# Side-chain replacements in an antibody Fv against an AlpA family regulator

The site studied here posed a problem of mixed chemistry. Its strands and loops placed nonpolar side chains among many lysines and arginines, so a binder had to cover greasy surface without stripping water from charges it could not pair. The target was an AlpA family transcriptional regulator from Victivallis, possibly a single domain of the protein.

Target sequence: MIQPKTLDTLIQLATPLVACGALEQSELDELKVAVRQSKEDEGPKFPRLVRIQEAADYLGVSKKAIHDYIKDGKLKRIKFGHRSARITADSIAQFLQDSQK

Starting antibody Fv: VH: QVQLQESGPGLVKPSETLSLTCTVSGGSISSSYSLWGWIRQPPGKGLEWIGSIDSSGSTLYNPSLKSRVTISVDTSKNQFSLKMNSMTAADTAVYYCARGDFYYDDDGDDLTFAGFMYWGQGTLVTVSS VL: QSALTQPPSVSGAPGQRVAISCTGSSANFGDDVYIHWYQQLPRTAPKLLIYGNNKRRSGVPDRFSGSQSGTSASLVITGLQPEDEADYFCQSWQGDDGTSVFGTGTKVTVL

Backbone model:
Amino acid sequence: MIQPKTLDTLIQLATPLVACGALEQSELDELKVAVRQSKEDEGPKFPRLVRIQEAADYLGVSKKAIHDYIKDGKLKRIKFGHRSARITADSIAQFLQDSQK
Amino acid sequence: QVQLQESGPGLVKPSETLSLTCTVSGGSISSSYSLWGWIRQPPGKGLEWIGSIDSSGSTLYNPSLKSRVTISVDTSKNQFSLKMNSMTAADTAVYYCARGDFYYDDDGDDLTFAGFMYWGQGTLVTVSS
Amino acid sequence: QSALTQPPSVSGAPGQRVAISCTGSSANFGDDVYIHWYQQLPRTAPKLLIYGNNKRRSGVPDRFSGSQSGTSASLVITGLQPEDEADYFCQSWQGDDGTSVFGTGTKVTVL
């Protein structure tokens, strides 16, 4: 099993290869995804996702507030495109836990 | 290498339900950050996204089709499926299954959709009596 | 849902440059938009060429390039080859809930 820090080092070493043309950007992108997925030992799990409106309703805030929380790093998202995203359920749970201290 | 293959009936009667299955080989539905989609193309026309599902069972649907579409995943069979109710002649099309991948954008912070990188060969579904 | 508009066809001689536009509305385009481009040879499935506006998929020749500005995106093919004769589609996502939209398609003809 290759250790996670070794994988991080390999990514750092691969980055200049794109600049000199020895590696394509798309190949580096695929490597970054594979490396992050491999760090999850039990195989990648697509996180449970919640619609932005559902997150807003659940937290009792506006959609704008949800976007602000994402910007501030308080909620985690997966992006599809311009303002098209879903919120990870675990980050909502963590947000609520942090807010109740 | 990941390969996708559609299976299901090529002929459906008007008002009946279409049921298609996509079988994935060369990779696991549950082992990647991937979005599994259905896209259709009427003969001689453009592409229309029907919907997508991830391995957790979360779905995204084309709003114009949502009321009659169900997409499901069966990770134990490494398959995902499309059911579309109330078929009409306007639904005659080639139906593709596809895998969409994600990447970290230039800032590196957000996992972002990278398009449908793998496609099945497509299956023609004709709606006729 | 909003369509992404492409010219129905473009043509060029071998070795020439062609450009395919993909034009949308503010619903499809804004800051941080991501356009993907597909090639479809006759009677085959679409094949992803460019993702995230300008990133080439592994194995795609560097004569293919993409860009996006304002409410428009462009796929450029330099050094046009006979095998580039195909239909080309752009794609983006729109709306908070995420709807994938494909462009109207462009046939590229090599003269």

HC and LC denote the heavy and light chains, each numbered sequentially rather than by an antibody convention. All structures and effects on binding were computed, and none was measured. Each mutant was made from, and compared with, the working design, meaning the best one so far. Replacements came in pairs, so their individual contributions could only be inferred.

## 1. HC D54E and HC F102D

Combining HC D54E with HC F102D gave a far poorer predicted binder. The mutant could not be placed reliably on the target, leaving only the old contacts to interpret. HC D54, in CDR-H2, had lain against target F46, while HC F102, in CDR-H3, had packed against target F46, I78 and F80. Exchanging that ring for a carboxylate plausibly removed nonpolar cover and introduced a charge that was costly to bury. The starting Fv remained the working design.

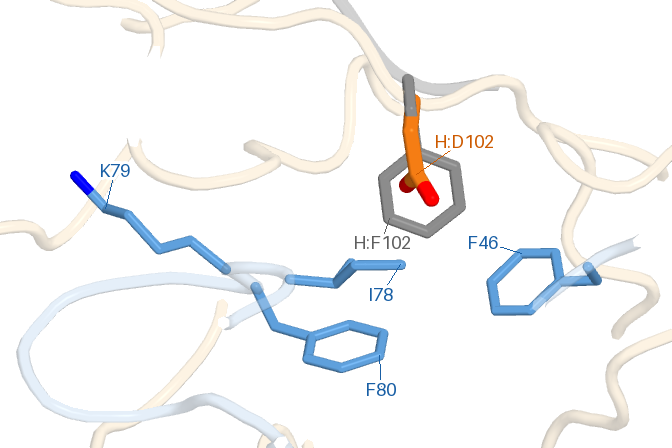
HC F102D is overlaid on the earlier pose near target F46, I78, K79 and F80, with the old side chain gray, the new one orange and target residues blue. These views use one predicted model apiece and draw its polar contacts as dashes; the discussion ignores those that don't recur across predictions.

## 2. HC Y33V and LC G95P

The mutant carrying HC Y33V and LC G95P was a much poorer predicted binder. Its binding geometry was uncertain. HC Y33, in CDR-H1, had rested on target P47, and the backbone of LC G95, in CDR-L3, had hydrogen-bonded to target S84. Valine has less reach than tyrosine, and proline restricts the backbone and lacks an amide hydrogen, so either could have disturbed the fit. Neither was kept.

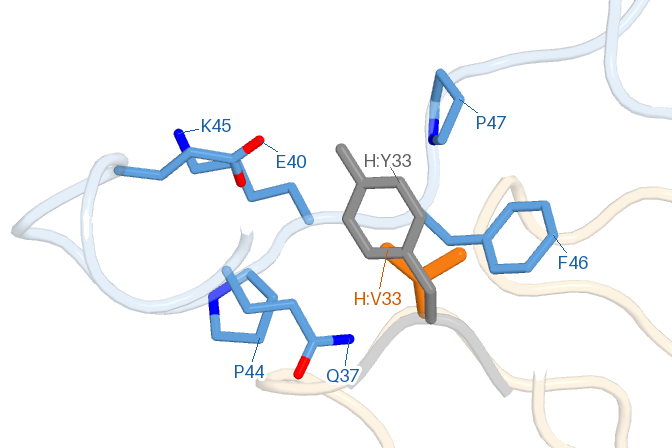
HC Y33V is superimposed on the earlier pose beside target P44, K45, F46 and P47.

## 3. HC L111D and LC D96F

With HC L111D and LC D96F, the Fv became a far poorer predicted binder. No dependable complex emerged. HC L111, in CDR-H3, had packed against target I78 and made a main-chain hydrogen bond with target K79. LC D96, in CDR-L3, had formed a salt bridge with target K63. The discarded pair probably mismatched both surroundings, putting charge beside a hydrocarbon and a hydrocarbon beside a charge.

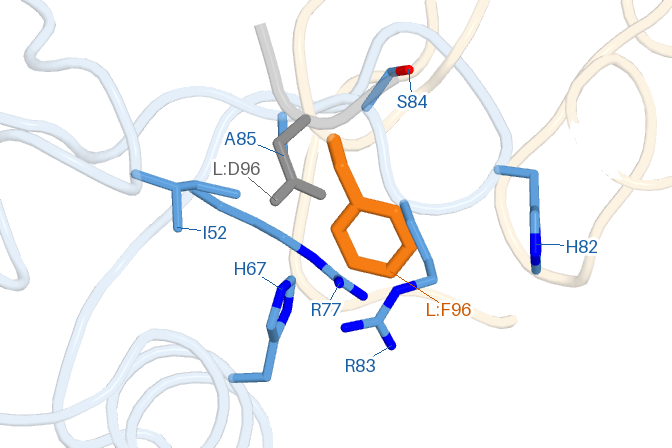
LC D96F is laid onto the earlier pose among target I52, H67, H82, R83 and S84.

## 4. HC S34E and HC D110R

HC S34E together with HC D110R also produced a much poorer predicted binder. The mutant lacked a credible pose and was dropped. HC S34, in CDR-H1, had only grazed target F46. HC D110, in CDR-H3, had lain against target R77 and K79 and formed a salt bridge with the arginine. Reversing its charge presumably turned attraction into repulsion, although the new glutamate near target F46 could also have been costly.

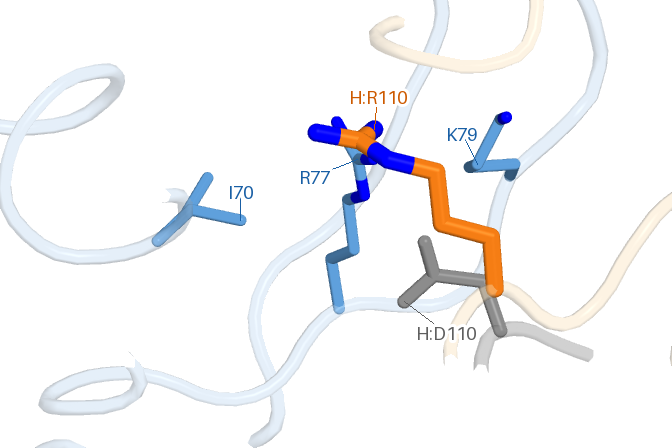
HC D110R is overlaid on the earlier pose with target I70, R77 and K79.

## 5. HC F113M and LC S58Y

Replacements HC F113M and LC S58Y made a far poorer predicted binder. Its placement was unresolved, and the working design stood. HC F113, in CDR-H3, had packed against target F80 while its backbone bonded to that of target K79. Methionine is also nonpolar, but its flexible chain may have supported this arrangement less well than a flat ring. LC S58, in CDR-L2, had merely brushed target E30, where tyrosine added considerable bulk.

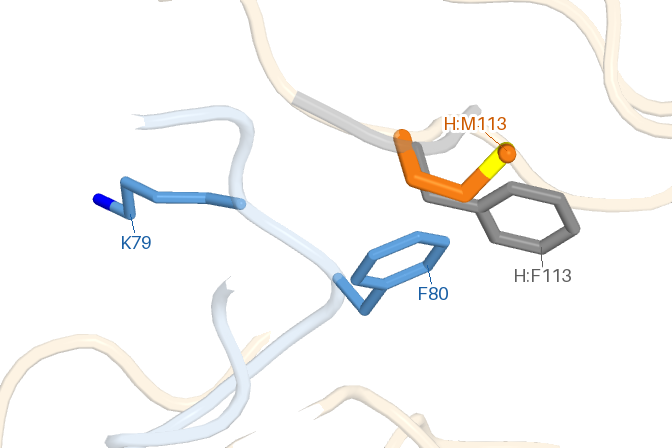
HC F113M is superimposed on the earlier pose next to target K79 and F80.

## 6. HC Y104R and LC G98Y

Introducing HC Y104R and LC G98Y yielded a much poorer predicted binder. No trustworthy pose was found. HC Y104, in CDR-H3, had both packed against and hydrogen-bonded to target R36, so the replacement would have brought like charges together. LC G98, in CDR-L3, had sat at the edge of contact with target S84, and tyrosine may have crowded that loop. Both replacements were set aside.

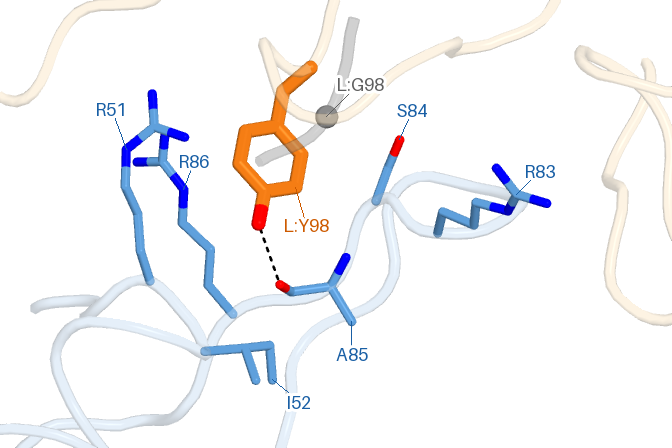
LC G98Y is shown with target R51, I52, R83, S84, A85 and R86.

## 7. LC Y34F and LC D96F

The LC Y34F and LC D96F mutant was a far poorer predicted binder. It too had no reliable orientation and was abandoned. LC Y34, in CDR-L1, had packed against target K79 and G81 and hydrogen-bonded to the lysine. Phenylalanine kept the ring without its hydroxyl. LC D96F again removed the acid that had paired with target K63, and its presence in another weak mutant cast suspicion on it without isolating its effect.

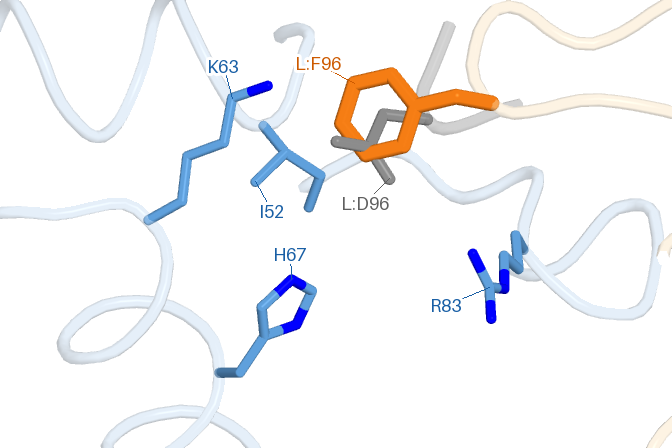
LC D96F is shown near target I52, K63, H67 and R83.

## 8. HC Y104D and HC D105V

Pairing HC Y104D with HC D105V in CDR-H3 resulted in a much poorer predicted binder. The complex could not be modelled with confidence, and neither replacement was retained. Aspartate might have complemented target R36, but it gave up the tyrosine's reach and packing surface, while valine removed the salt bridge from HC D105 to target K79. Shifting the negative charge along the loop apparently did not compensate.

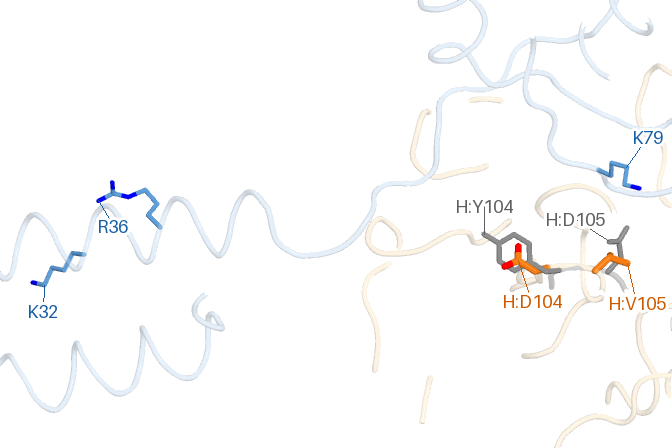
HC Y104D and HC D105V are shown with target K32, R36 and K79.

## 9. HC S32G and HC S58N

The mutant with HC S32G and HC S58N was a better predicted binder. In CDR-H1, glycine remained as marginal to target Q37 and F46 as serine had been. In CDR-H2, HC S58 had scarcely reached target L49, whereas asparagine hydrogen-bonded to the backbone of target P47 and L49 and packed against target R48 and L49. Nearby, HC S56 gained packing and a hydrogen bond to the main chain of target F46. The longer amide seemed suited to this exposed backbone, though glycine's flexibility may have contributed. This mutant became the working design.

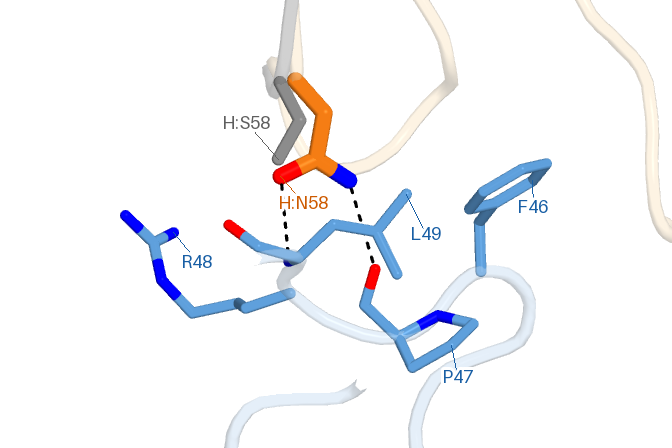
HC S58N is shown beside target F46, P47, R48 and L49.

## 10. HC S56R and LC S58N

Adding HC S56R and LC S58N gave a poorer predicted binder. At HC 56, arginine preserved the hydrogen bond to the backbone of target F46 but packed against target P47 and R48 instead of F46. LC N58 lost the serine's faint contact with target S26, and HC D110 no longer packed against target K79. Positive charge beside target R48 may have offset the new packing. The working design was unchanged.

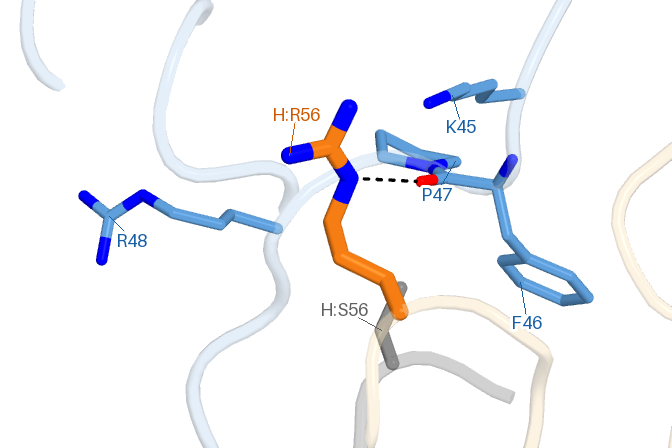
HC S56R is shown with target K45, F46, P47 and R48.

## 11. HC D54L and HC D110E

A mutant bearing HC D54L and HC D110E was a better predicted binder. Leucine extended the packing at HC 54 from target F46 to F80 as well, plausibly suiting both rings better than an acid. The longer glutamate formed salt bridges with target R77 and K79, where aspartate had paired only with R77. Elsewhere, HC Y33 moved from target P47 to K45, HC S28 met target E40, and the HC T59 backbone bonded to target R51. HC S56 and N58 lost their hydrogen bonds to target F46 and P47, respectively. Both replacements were carried forward.

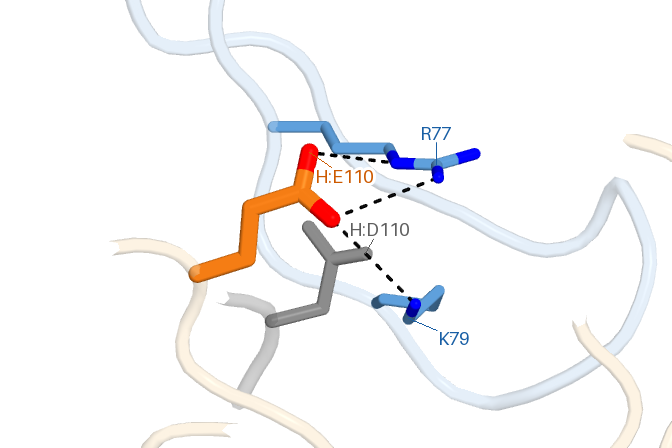
HC D110E is shown next to target R77 and K79.

## 12. HC Y33D and LC D32Y

With HC Y33D and LC D32Y, the working design became a far poorer predicted binder. HC Y33 had covered target P44, K45 and F46. LC D32, in CDR-L1, had formed salt bridges with target R77 and K79 and a hydrogen bond with target H82. Neither new residue held a persistent contact. The pose shifted, HC L54 left target F80, and the main-chain bond between HC G32 and target P44 disappeared. A new salt bridge from LC D31 to target R83 was apparently insufficient compensation, and the pair was rejected.

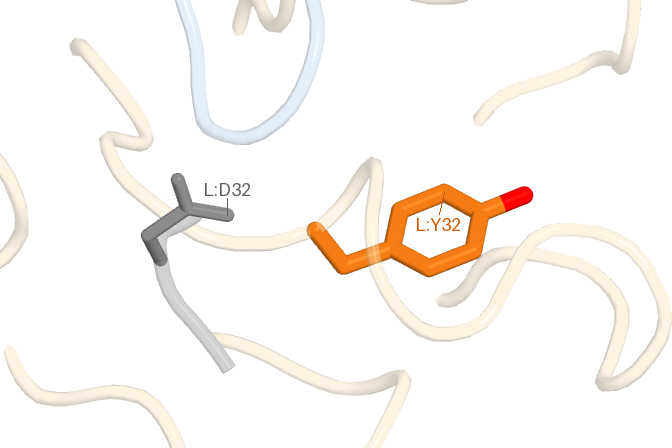
LC D32Y is shown with the old binder laid onto the new pose, with no target residue close enough to be drawn.

## 13. HC L35Q and HC S56Y

HC L35Q combined with HC S56Y made a much poorer predicted binder. Leucine, in CDR-H1, had packed against target F80, which the polar glutamine hardly reached. Tyrosine kept the serine's contact with target F46 and added target R48, but the pose moved. HC L111 lost target F46, and the LC F29 backbone lost its bond to target H82. Weaker nonpolar packing, added bulk at HC 56, or both could have displaced the Fv. Neither replacement was adopted.

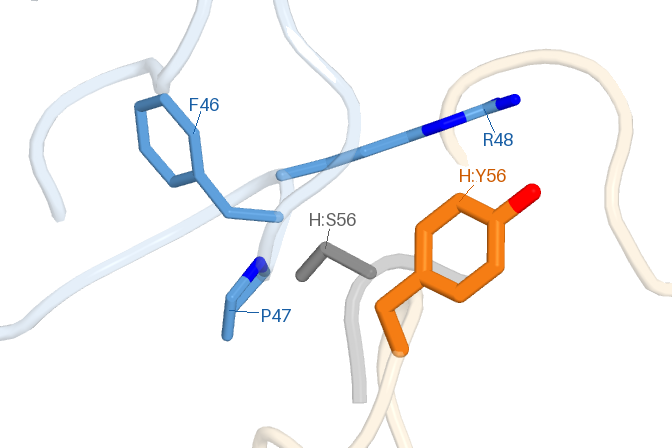
HC S56Y is shown near target F46, P47 and R48, with the old binder laid onto the new pose.

## 14. LC Y34S and LC R57P

The combination of LC Y34S and LC R57P produced a better predicted binder. Serine gave up the tyrosine's packing against target K79 and only skimmed target F80 and G81. LC 57, in CDR-L2, had no lasting target contact as either arginine or proline. HC E110 gained packing against target K79, while HC L60 and LC V33 lost contact with target R86 and H82, respectively. These contacts did not clearly explain the gain, although removing positive charge may have helped against a basic target. The mutant became the working design.

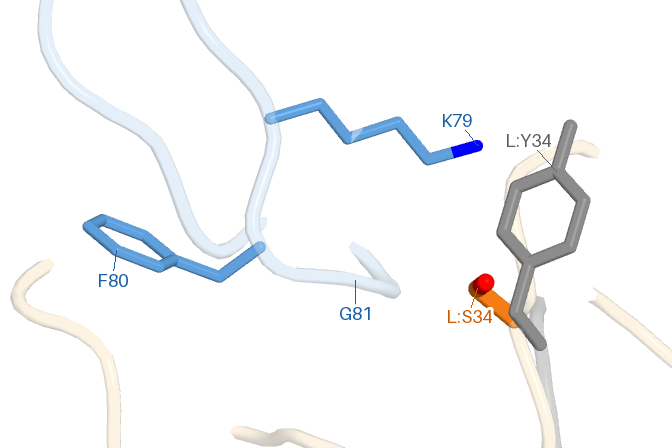
LC Y34S is shown beside target K79, F80 and G81.

## 15. HC L54F and HC E110D

Replacements HC L54F and HC E110D gave a poorer predicted binder. Phenylalanine retained target F46 and F80 and also reached target L49. Aspartate kept the salt bridge to target R77 but lost the packing against target K79. HC N58 gained hydrogen bonds to target L49 and R86, whereas HC Y33 slid from target P44 and K45 toward P47, and HC G32 lost its bond to target P44. The larger ring may have displaced CDR-H1, or the shorter acid may have cost useful reach. Neither was kept.

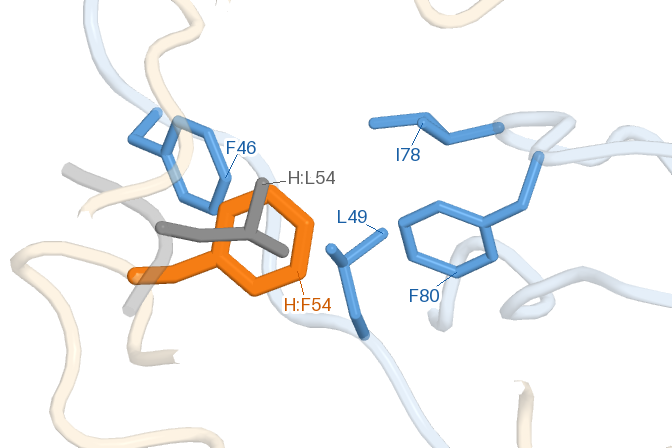
HC L54F is shown among target F46, L49, I78 and F80.

## The final design

The best design was mutant 14, carrying HC S32G, D54L, S58N and D110E with LC Y34S and R57P. It was a far better predicted binder than the starting Fv, and its interface was modelled with confidence.

Final sequence: VH: QVQLQESGPGLVKPSETLSLTCTVSGGSISSGYSLWGWIRQPPGKGLEWIGSILSSGNTLYNPSLKSRVTISVDTSKNQFSLKMNSMTAADTAVYYCARGDFYYDDDGDELTFAGFMYWGQGTLVTVSS VL: QSALTQPPSVSGAPGQRVAISCTGSSANFGDDVSIHWYQQLPRTAPKLLIYGNNKRPSGVPDRFSGSQSGTSASLVITGLQPEDEADYFCQSWQGDDGTSVFGTGTKVTVL

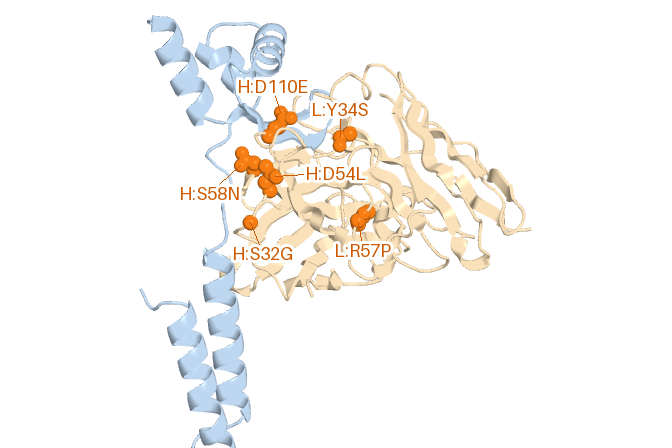
The whole final complex is shown with the target pale blue, the binder pale orange and the side chains that differ from the start as orange spheres.

## What the predictions favored

The predictions favored nonpolar cover for target F46, I78 and F80, supplied by HC L35, L54, L60, F102, L111 and F113, with aromatic HC Y33 against the adjoining loop. Main-chain hydrogen bonds joined HC L111 and F113 to target K79, and CDR-L3 to target S84, A85 and R86. Around this core, acids met the basic residues: HC D109 paired with target K76, HC E110 and LC D32 with target R77, LC D96 with target K63 and R83, and LC D97 with target R51. The favored combinations had leucine with glutamate at HC 54 and 110, and small residues at HC 32, HC 56 and LC 34.

Subject to the pairing of replacements, the changes to avoid were polar or charged side chains in the nonpolar core, positive charge facing target arginines, loss of the pairing acids, and bulk or rigidity at the CDR-L3 glycines.